User: I have a nanobody designed against the ferredoxin subunit of a 3-phenylpropionate/cinnamic acid dioxygenase from Planctomycetota.

Target: MEGYELVAKESEFEQDGRKEVIVDDVPVLLIKQDGKYYAIEDVCSHDGQPLTDGPIENCQITCPRHGAKFDLATGAALCMPATEGIPTYDIKIEAGEIWLCEN

Starting nanobody: QVQLQESGGGLVQPGGSLRLSCAASGSIVDILAMGWYRQVPGKERELVATINKYDETAFADSARGRFTISRGNAKNTVYLQMNNLKPEDTAVYYCWSVTLSNPRSGTWGQGTQVTVSS

Modelled complex:
């Protein structure tokens, strides 16, 4: 699959959850929420800290330190103090395998 | 454009301590955060600890309470103090940094081996 990198199997996500992965030397957070997958760069654009443990609600992840929120589907910054969005990754699922590509 | 040089790894007995150092050089004025990841052979890299330019820290659950992270006076060096080390802490430890100006250009060090065994 051109441009895509294998990062996980669907069997790892029998329930909603998240997995830290590395894609082309970039920390990425793979998320399953309400049966749907998302992938975002695991770095808050405001303070450089990981988003790994951030609460997820309404298709948004919140940085627990200063309350910056990002949309999981688009990576858009939704409130201060973040002013920049974060990169997202395209996801393909084939034969029970989850593949990511830079968006 | 940022180069990272790690040091301080080695062999230690369970319950022991090590202090890892990472010095950044090059275009260091844009660094937003620095920290440490580790990798056990056959597994993916996982976060250990980070510190940002505001001196705020984050730790993985496995490190919380045993490890501390700090910056040197010049703010281009970070230290990971690892106490009460356990065999499961055995890994290659990588220094990591990120700049805001190019979010997909995070930089990794070469790695330093930490081995905890009796």
């Amino acid at each position: 699959m051109e441009g895509y990198e294998l990062v996980a199997k669907e069997s790892e996500f029998e329930q909603d959850g998240r997995k830290e992965v590395i894609v082309d030397d970039v920390p990425v957070l793979l998320i399953k929420q309400d049966g749907k997958y998302y992938a975002i760069e695991d770095v808050c654009s405001h303070d450089g800290q990981p988003l790994t443990d951030g609460p997820i609600e309404n298709c948004q992840i919140t940085c627990p330190r200063h309350g910056a929120k990002f949309d999981l589907a688009t990576g858009a910054a939704l409130c201060m103090p973040a002013t920049e969005g974060i990169p997202t990754y395209d996801i393909k699922i084939e034969a029970g395998e989850i593949w990511l590509c830079e968006n | 454009q940022v180069q990272l040089q790690e040091s301080g790894g080695g062999l230690v007995q369970p319950g022991g301590s090590l202090r890892l150092s990472c010095a950044a050089s090059g275009s260091i004025v844009d660094i937003l955060a620095m920290g440490w990841y580790r990798q056990v052979p056959g597994k993916e890299r996982e976060l250990v600890a980070t510190i940002n330019k505001y001196d705020e820290t984050a730790f993985a659950d496995s490190a919380r309470g045993r490890f501390t992270i700090s910056r040197g006076n010049a703010k281009n060096t970070v230290y990971l103090q690892m106490n009460n080390l356990k065999p499961e802490d055995t890994a290659v430890y990588y220094c990591w940094s990120v700049t805001l100006s190019n979010p997909r250009s995070g930089t990794w060090g070469q790695g330093t081996q930490v081995t905890v065994s009796s």

How does it sit?

Expert: Numbering sequentially along each chain, the binder's CDR1 and CDR2 gather around the target loop from His46 to Pro50. CDR3 reaches target Val43, Ser45 and Pro87, and its Arg104 forms a salt bridge with target Glu102. The framework's Tyr37 and Trp108 rest on target Pro27. All structures and outcomes here are computed predictions, with no binding measured experimentally.

User: The first trial is Tyr54Lys/Pro103Asp. Tyr54 lies against target Asp47, while Pro103 only grazes target Glu41 and Pro87. What happens?

Expert: The pair underperforms the starting design in silico, and no reliable pose emerges. Either new charge could be responsible. The start remains the parent, the best design so far, on which each trial builds.

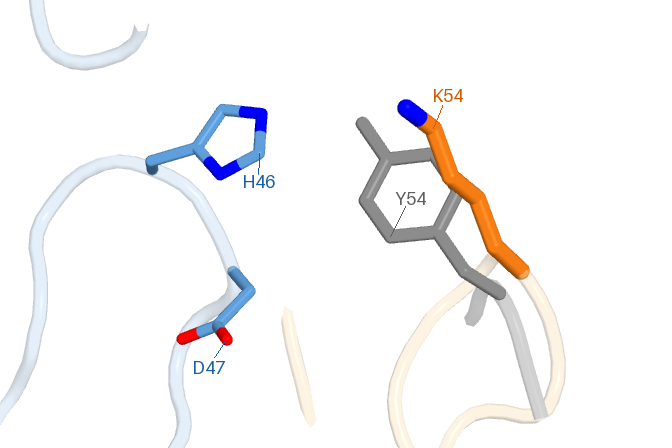
Tyr54Lys near target His46 and Asp47, with the old side chain in gray, the new one in orange and target residues in blue. Throughout, dashed lines are the polar contacts of just the one model drawn; only those that persist from model to model count as bonds in the text.

User: What about Leu32Gln/Trp96Ser? Leu32 covers target His46, Asp47 and Gly48, and Trp96 meets target Pro27 and Val43.

Expert: That is a predicted loss, with the binder's placement uncertain. Both mutations trade hydrophobic surface for polar groups, which plausibly weakens the packing.

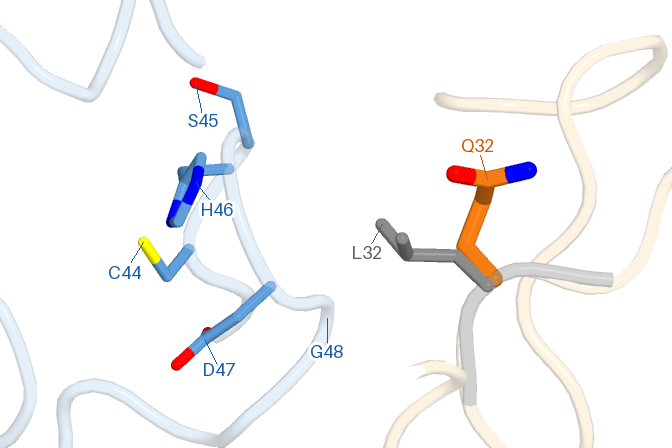
Leu32Gln overlaid on the parent's pose, beside target Cys44 through Gly48.

User: And Ala58Leu? The alanine hardly reaches target Gln49, Pro50 and Arg65.

Expert: It outperforms the parent in silico and is carried forward. Leu58 itself only brushes Gln49 and Arg65, but binder Thr50 gains packing and a backbone hydrogen bond with Gln49, while Trp96 leaves target Pro27 and Val43. The benefit may be indirect, with the larger side chain reseating CDR2.

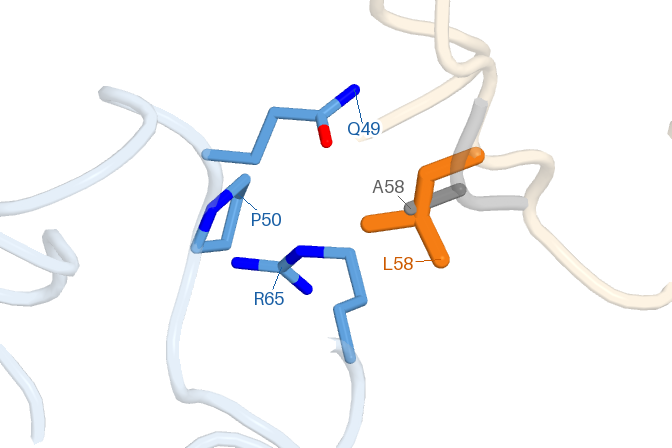
Ala58Leu with target Gln49, Pro50 and Arg65.

User: How does Val98Thr/Arg104Thr fare? In this parent, Val98 touches target Val43 and Gly48, and Arg104 leans on target Pro87.

Expert: The pair brings a predicted gain and becomes the parent. Thr98, similar in shape to valine, stays against Gly48 and adds a hydrogen bond to its backbone. Thr104 nestles among target Val43, Ile86 and Pro87. Both look well suited, though the credit cannot be divided.

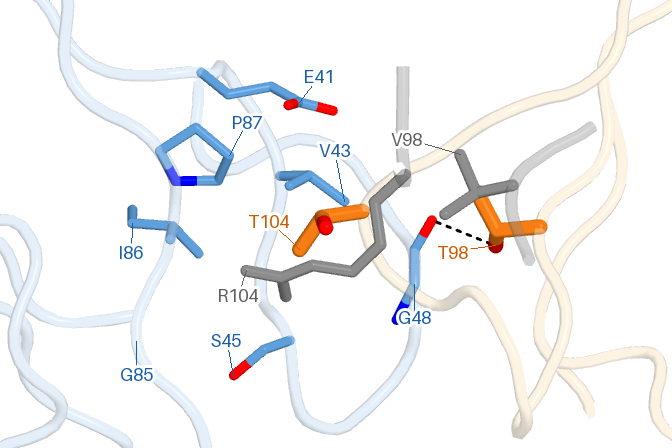
Val98Thr and Arg104Thr with target Val43, Gly48, Ile86 and Pro87.

User: Leu58 now rests on target Pro50. What does Leu58Ser do?

Expert: It causes a large predicted loss, leaving no dependable pose. Since leucine also beats alanine here, the position seems to favor hydrophobic bulk beside the proline ring.

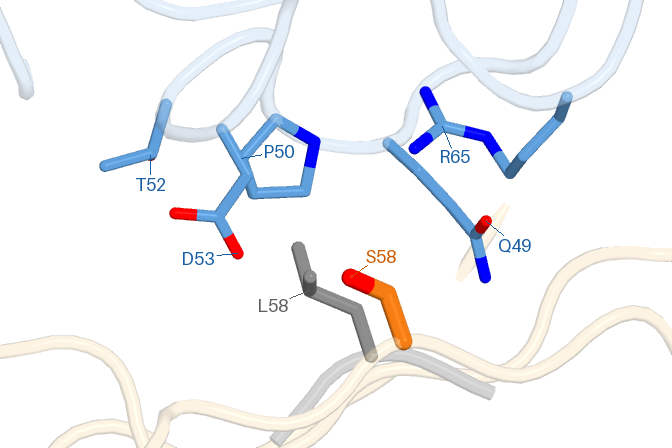
Leu58Ser near target Gln49, Pro50 and Arg65.

User: Consider Thr50Ala/Tyr54Leu. Thr50 hydrogen-bonds to target Gln49 and lies against both it and Pro50, while Tyr54 contacts target His46 and His66.

Expert: This underperforms by a wide margin in silico, and the complex cannot be placed with confidence. A hydroxyl at 50 and an aromatic ring at 54 vanish together, so either could matter.

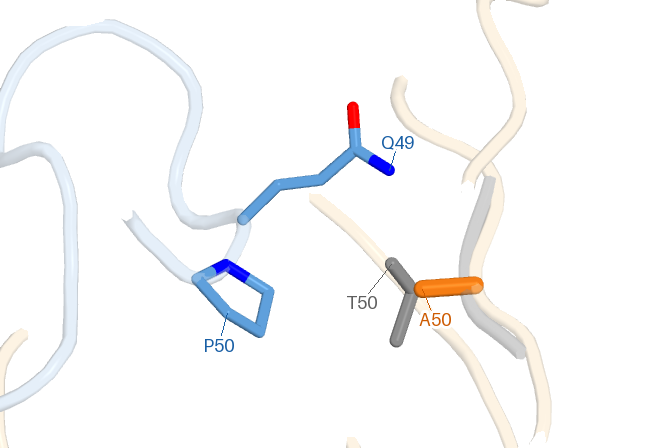
Thr50Ala superimposed on the parent's pose, with target Gln49 and Pro50.

User: What of Leu32Tyr/Thr104Tyr? Leu32 sits on target Asp47 and Gly48, and Thr104 among target Val43, Ile86 and Pro87.

Expert: The predicted loss is large, with no trustworthy pose. One or both rings may be too bulky for these close-fitting sites.

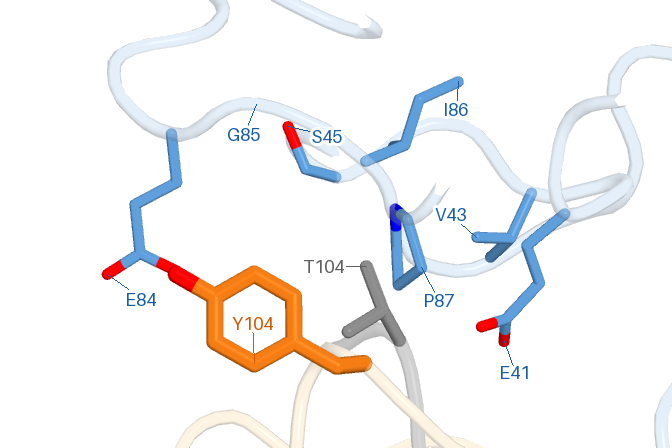
Thr104Tyr overlaid on the parent's pose, near target Val43, Ile86 and Pro87.

User: And Thr50Ala alone, at the contact with target Gln49 and Pro50?

Expert: It too underperforms heavily in silico, and the pose is unresolved. This mutation is therefore enough for a large loss without Tyr54Leu, probably because alanine can neither hydrogen-bond through its side chain nor fill threonine's space.

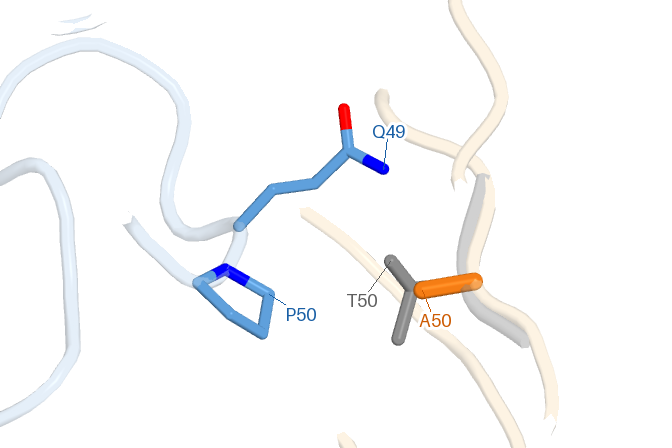
Thr50Ala laid over the parent's pose, beside target Gln49 and Pro50.

User: Does Thr50Ile behave differently against the same target pair, Gln49 and Pro50?

Expert: It is another large predicted loss without a settled pose. Isoleucine keeps threonine's branching but is bigger and lacks the hydroxyl, suggesting that hydrophobic packing cannot replace the bond to Gln49.

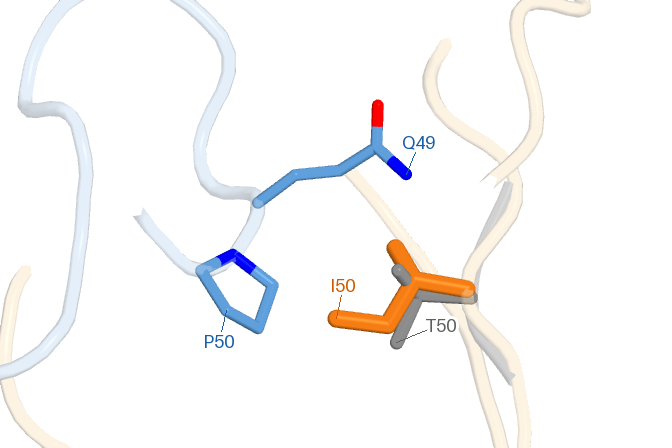
Thr50Ile on the parent's pose, with target Gln49 and Pro50.

User: What about Ser105His? The serine only skims target Glu41.

Expert: It far outperforms the parent in silico and takes its place. His105 lies against target Val26 and Pro87, hydrogen-bonds to Glu102, and bonds through its backbone to Glu41. The imidazole ring offers both a flat face and polar nitrogens, which likely suits this partly hydrophobic, partly acidic patch.

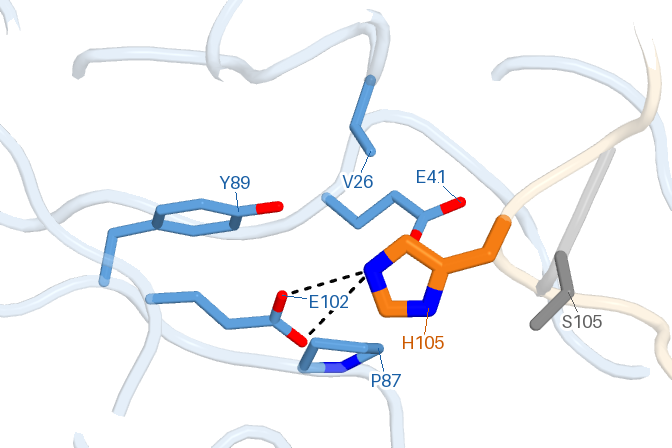
Ser105His with target Val26, Glu41, Pro87, Tyr89 and Glu102.

User: How about Thr50Ser, where threonine bonds to target Gln49 and presses on it and Pro50?

Expert: This gives a predicted loss, though milder than those with alanine or isoleucine. Ser50 keeps a hydrogen bond to Gln49 but loses the packing and the backbone bond, and binder Asn52 no longer bonds to Gln49. The hydroxyl apparently does part of the job, while threonine's methyl completes the fit.

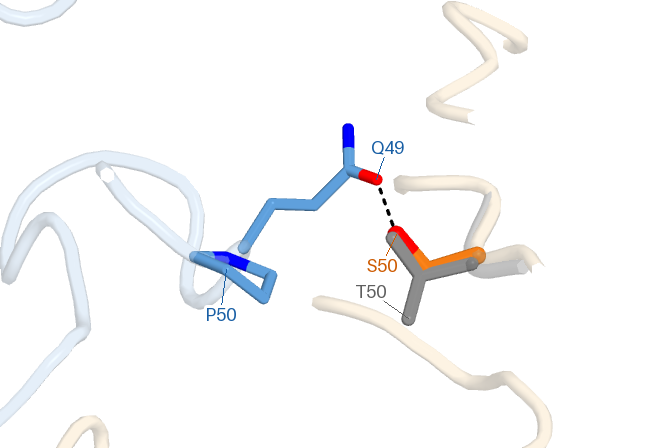
Thr50Ser beside target Gln49 and Pro50.

User: Thr57 makes only glancing contact with target Gln49. What does Thr57Glu change?

Expert: The prediction is essentially unchanged, so the parent stays. Glu57 is just as peripheral, which probably explains why its charge is tolerated.

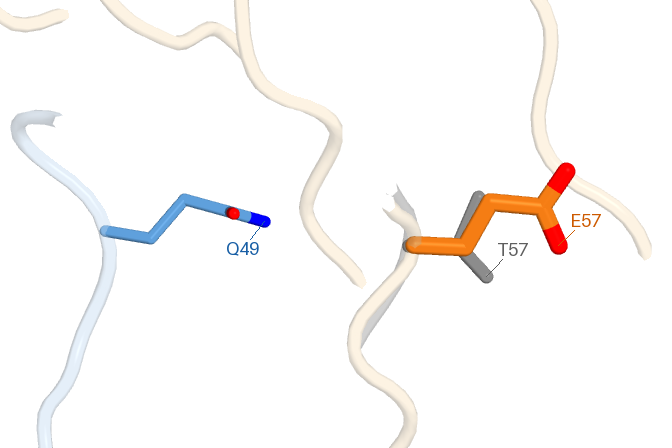
Thr57Glu near target Gln49.

User: And Ala33Phe/Tyr54Gln? Ala33 sits against target Gly48 and Gln49, and Tyr54 against target His66.

Expert: Together they underperform badly in silico, and no convincing pose forms. Phenylalanine may crowd the target loop, or glutamine may poorly replace the ring on His66; this trial cannot distinguish the two.

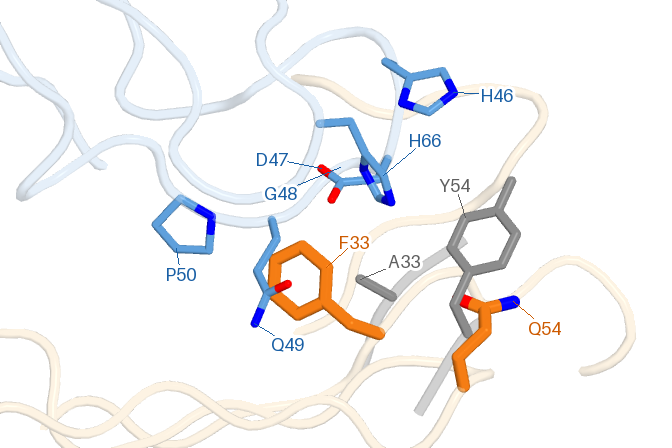
Ala33Phe and Tyr54Gln with target His46 through Pro50 and His66.

User: What does Thr50His do to the hydrogen bonds with target Gln49 and the packing on Pro50?

Expert: The result is a large predicted loss. His50 touches both residues but forms no hydrogen bond to Gln49, and binder Leu58 and Trp96 come away from Pro50. The ring is probably too big, so polarity alone seems insufficient here.

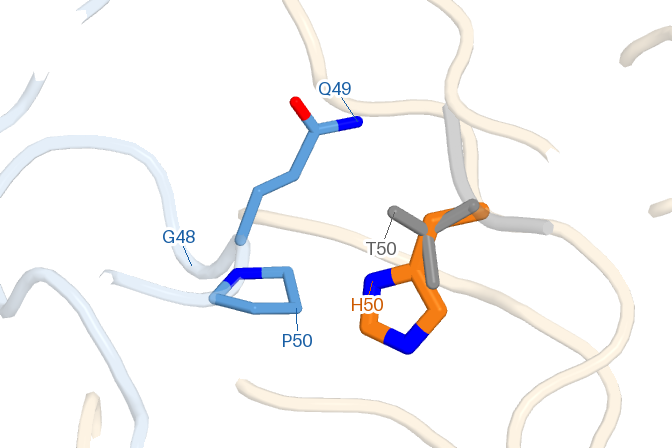
Thr50His with target Gly48, Gln49 and Pro50.

User: Take Leu32Ile/Thr98Asp. Leu32 covers target Asp47 and Gly48, while Thr98 touches Gly48 and bonds to its backbone.

Expert: The variant falls far behind the parent in silico, with its docking left uncertain. Aspartate could be repelled by the backbone carbonyl or nearby Asp47, and isoleucine branches differently from leucine. Neither effect is isolated.

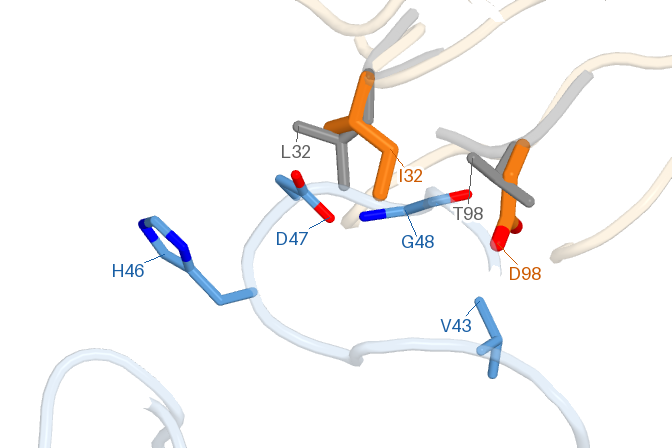
Leu32Ile and Thr98Asp overlaid on the parent's pose, near target Val43, His46, Asp47 and Gly48.

User: Pro103 now rests against target Ser45. How does Pro103Asp do by itself?

Expert: It underperforms in silico. Asp103 finds no lasting target contact, binder Thr104 leaves target Val43, and His105 leaves target Pro87. Proline's rigid backbone may be what positions these CDR3 neighbors.

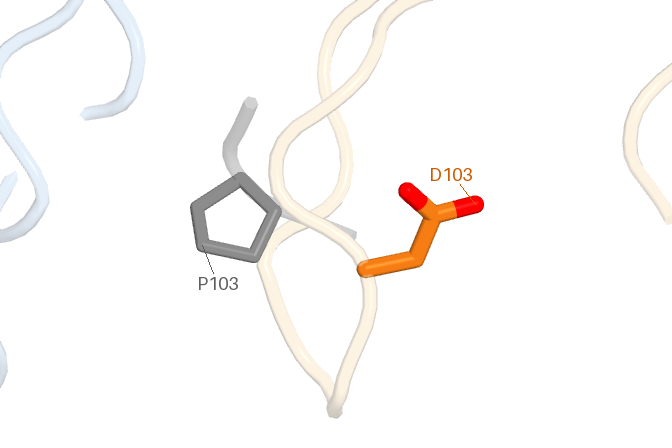
Pro103Asp, with the parent overlaid on the variant's pose and no target residue close enough to draw.

User: What about Ile51Leu? The isoleucine scarcely meets target Gln49.

Expert: It comes out about level in silico, and the parent is retained. Leu51 has the same marginal contact, so swapping similar hydrophobic residues appears to matter little here.

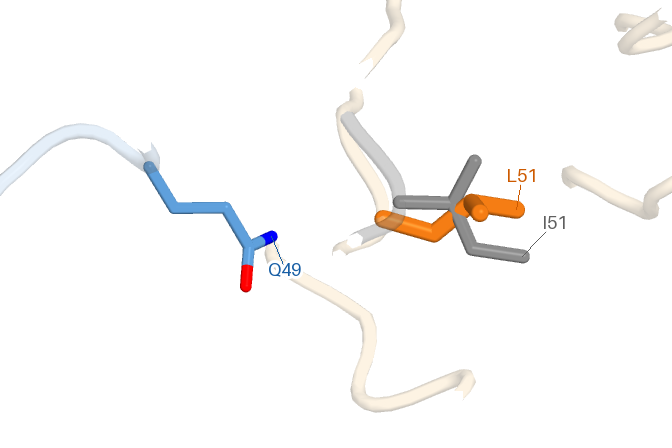
Ile51Leu near target Gln49.

User: And Pro103Thr, at the contact with target Ser45?

Expert: A predicted loss follows. Thr103 still touches Ser45, yet Thr104 again leaves target Val43, and binder Thr50 and Asn52 each give up a hydrogen bond to target Gln49. With both charged and neutral replacements underperforming, proline's control of loop shape is the likelier explanation.

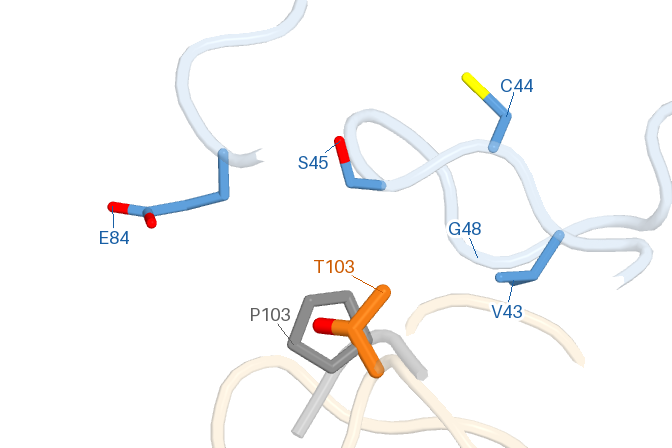
Pro103Thr near target Val43, Ser45 and Glu84.

User: How does Asn52Thr/Gly106Ala fare? Asn52 hydrogen-bonds to target Asp47 and Gln49, and Gly106 just brushes target Glu41.

Expert: It underperforms sharply in silico. Thr52 touches Asp47 and Gln49 without bonding to either, and Ala106 has no stable target contact. Binder Tyr54 also leaves target His66, and His105 leaves Pro87. Losing the amide is a plausible cause, but alanine could also restrict CDR3's backbone.

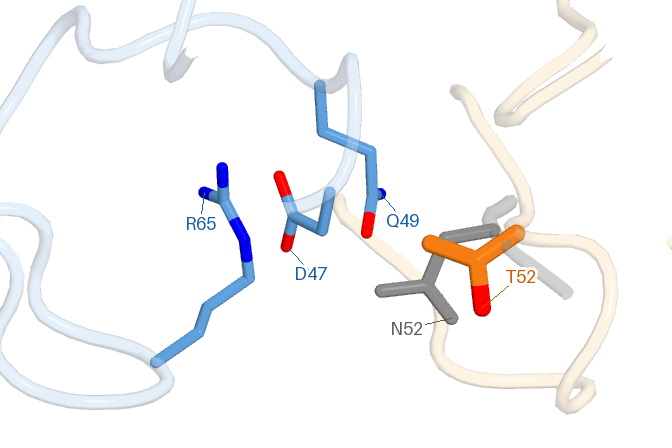
Asn52Thr with target Asp47, Gln49 and Arg65.

User: Which design is best overall?

Expert: The one carrying Ala58Leu/Val98Thr/Arg104Thr/Ser105His. It far outperforms the start in silico, and its interface is predicted with confidence.

Its sequence: QVQLQESGGGLVQPGGSLRLSCAASGSIVDILAMGWYRQVPGKERELVATINKYDETLFADSARGRFTISRGNAKNTVYLQMNNLKPEDTAVYYCWSTTLSNPTHGTWGQGTQVTVSS

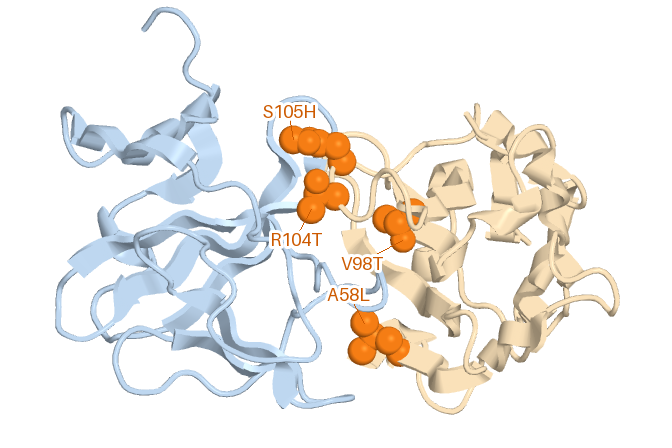
The final complex, with the target in pale blue, the binder in pale orange and side chains that differ from the start as orange spheres.

User: So what does this target want from a binder?

Expert: The predictions favor a close, hydrogen-bonded fit around the target loop from Asp47 to Pro50. Binder position 50 is the clearest case: threonine combines a hydroxyl for Gln49 with compact packing on Pro50, and every replacement tried loses ground. Position 58 favors a hydrophobic side chain such as leucine beside that proline. Asn52 and Thr98 add hydrogen bonds to the loop, Leu32, Ala33 and Trp96 line it, and Tyr54 meets target His66, although these positions are tested only in pairs.

In CDR3, the predictions favor histidine at 105, spanning target Val26, Pro87 and Glu102, and proline at 103, probably to hold the loop's shape. A compact threonine at 104 fits against target Val43 and Pro87. Positions 51 and 57 tolerate the mutations tried without a predicted gain.

Avoid removing the hydroxyl or adding bulk at 50, shrinking 58, or replacing Pro103. On the weaker evidence of paired mutations, also be wary of large rings at 32, 33 or 104, a negative charge at 98, and losing the amide at 52 or the ring at 54.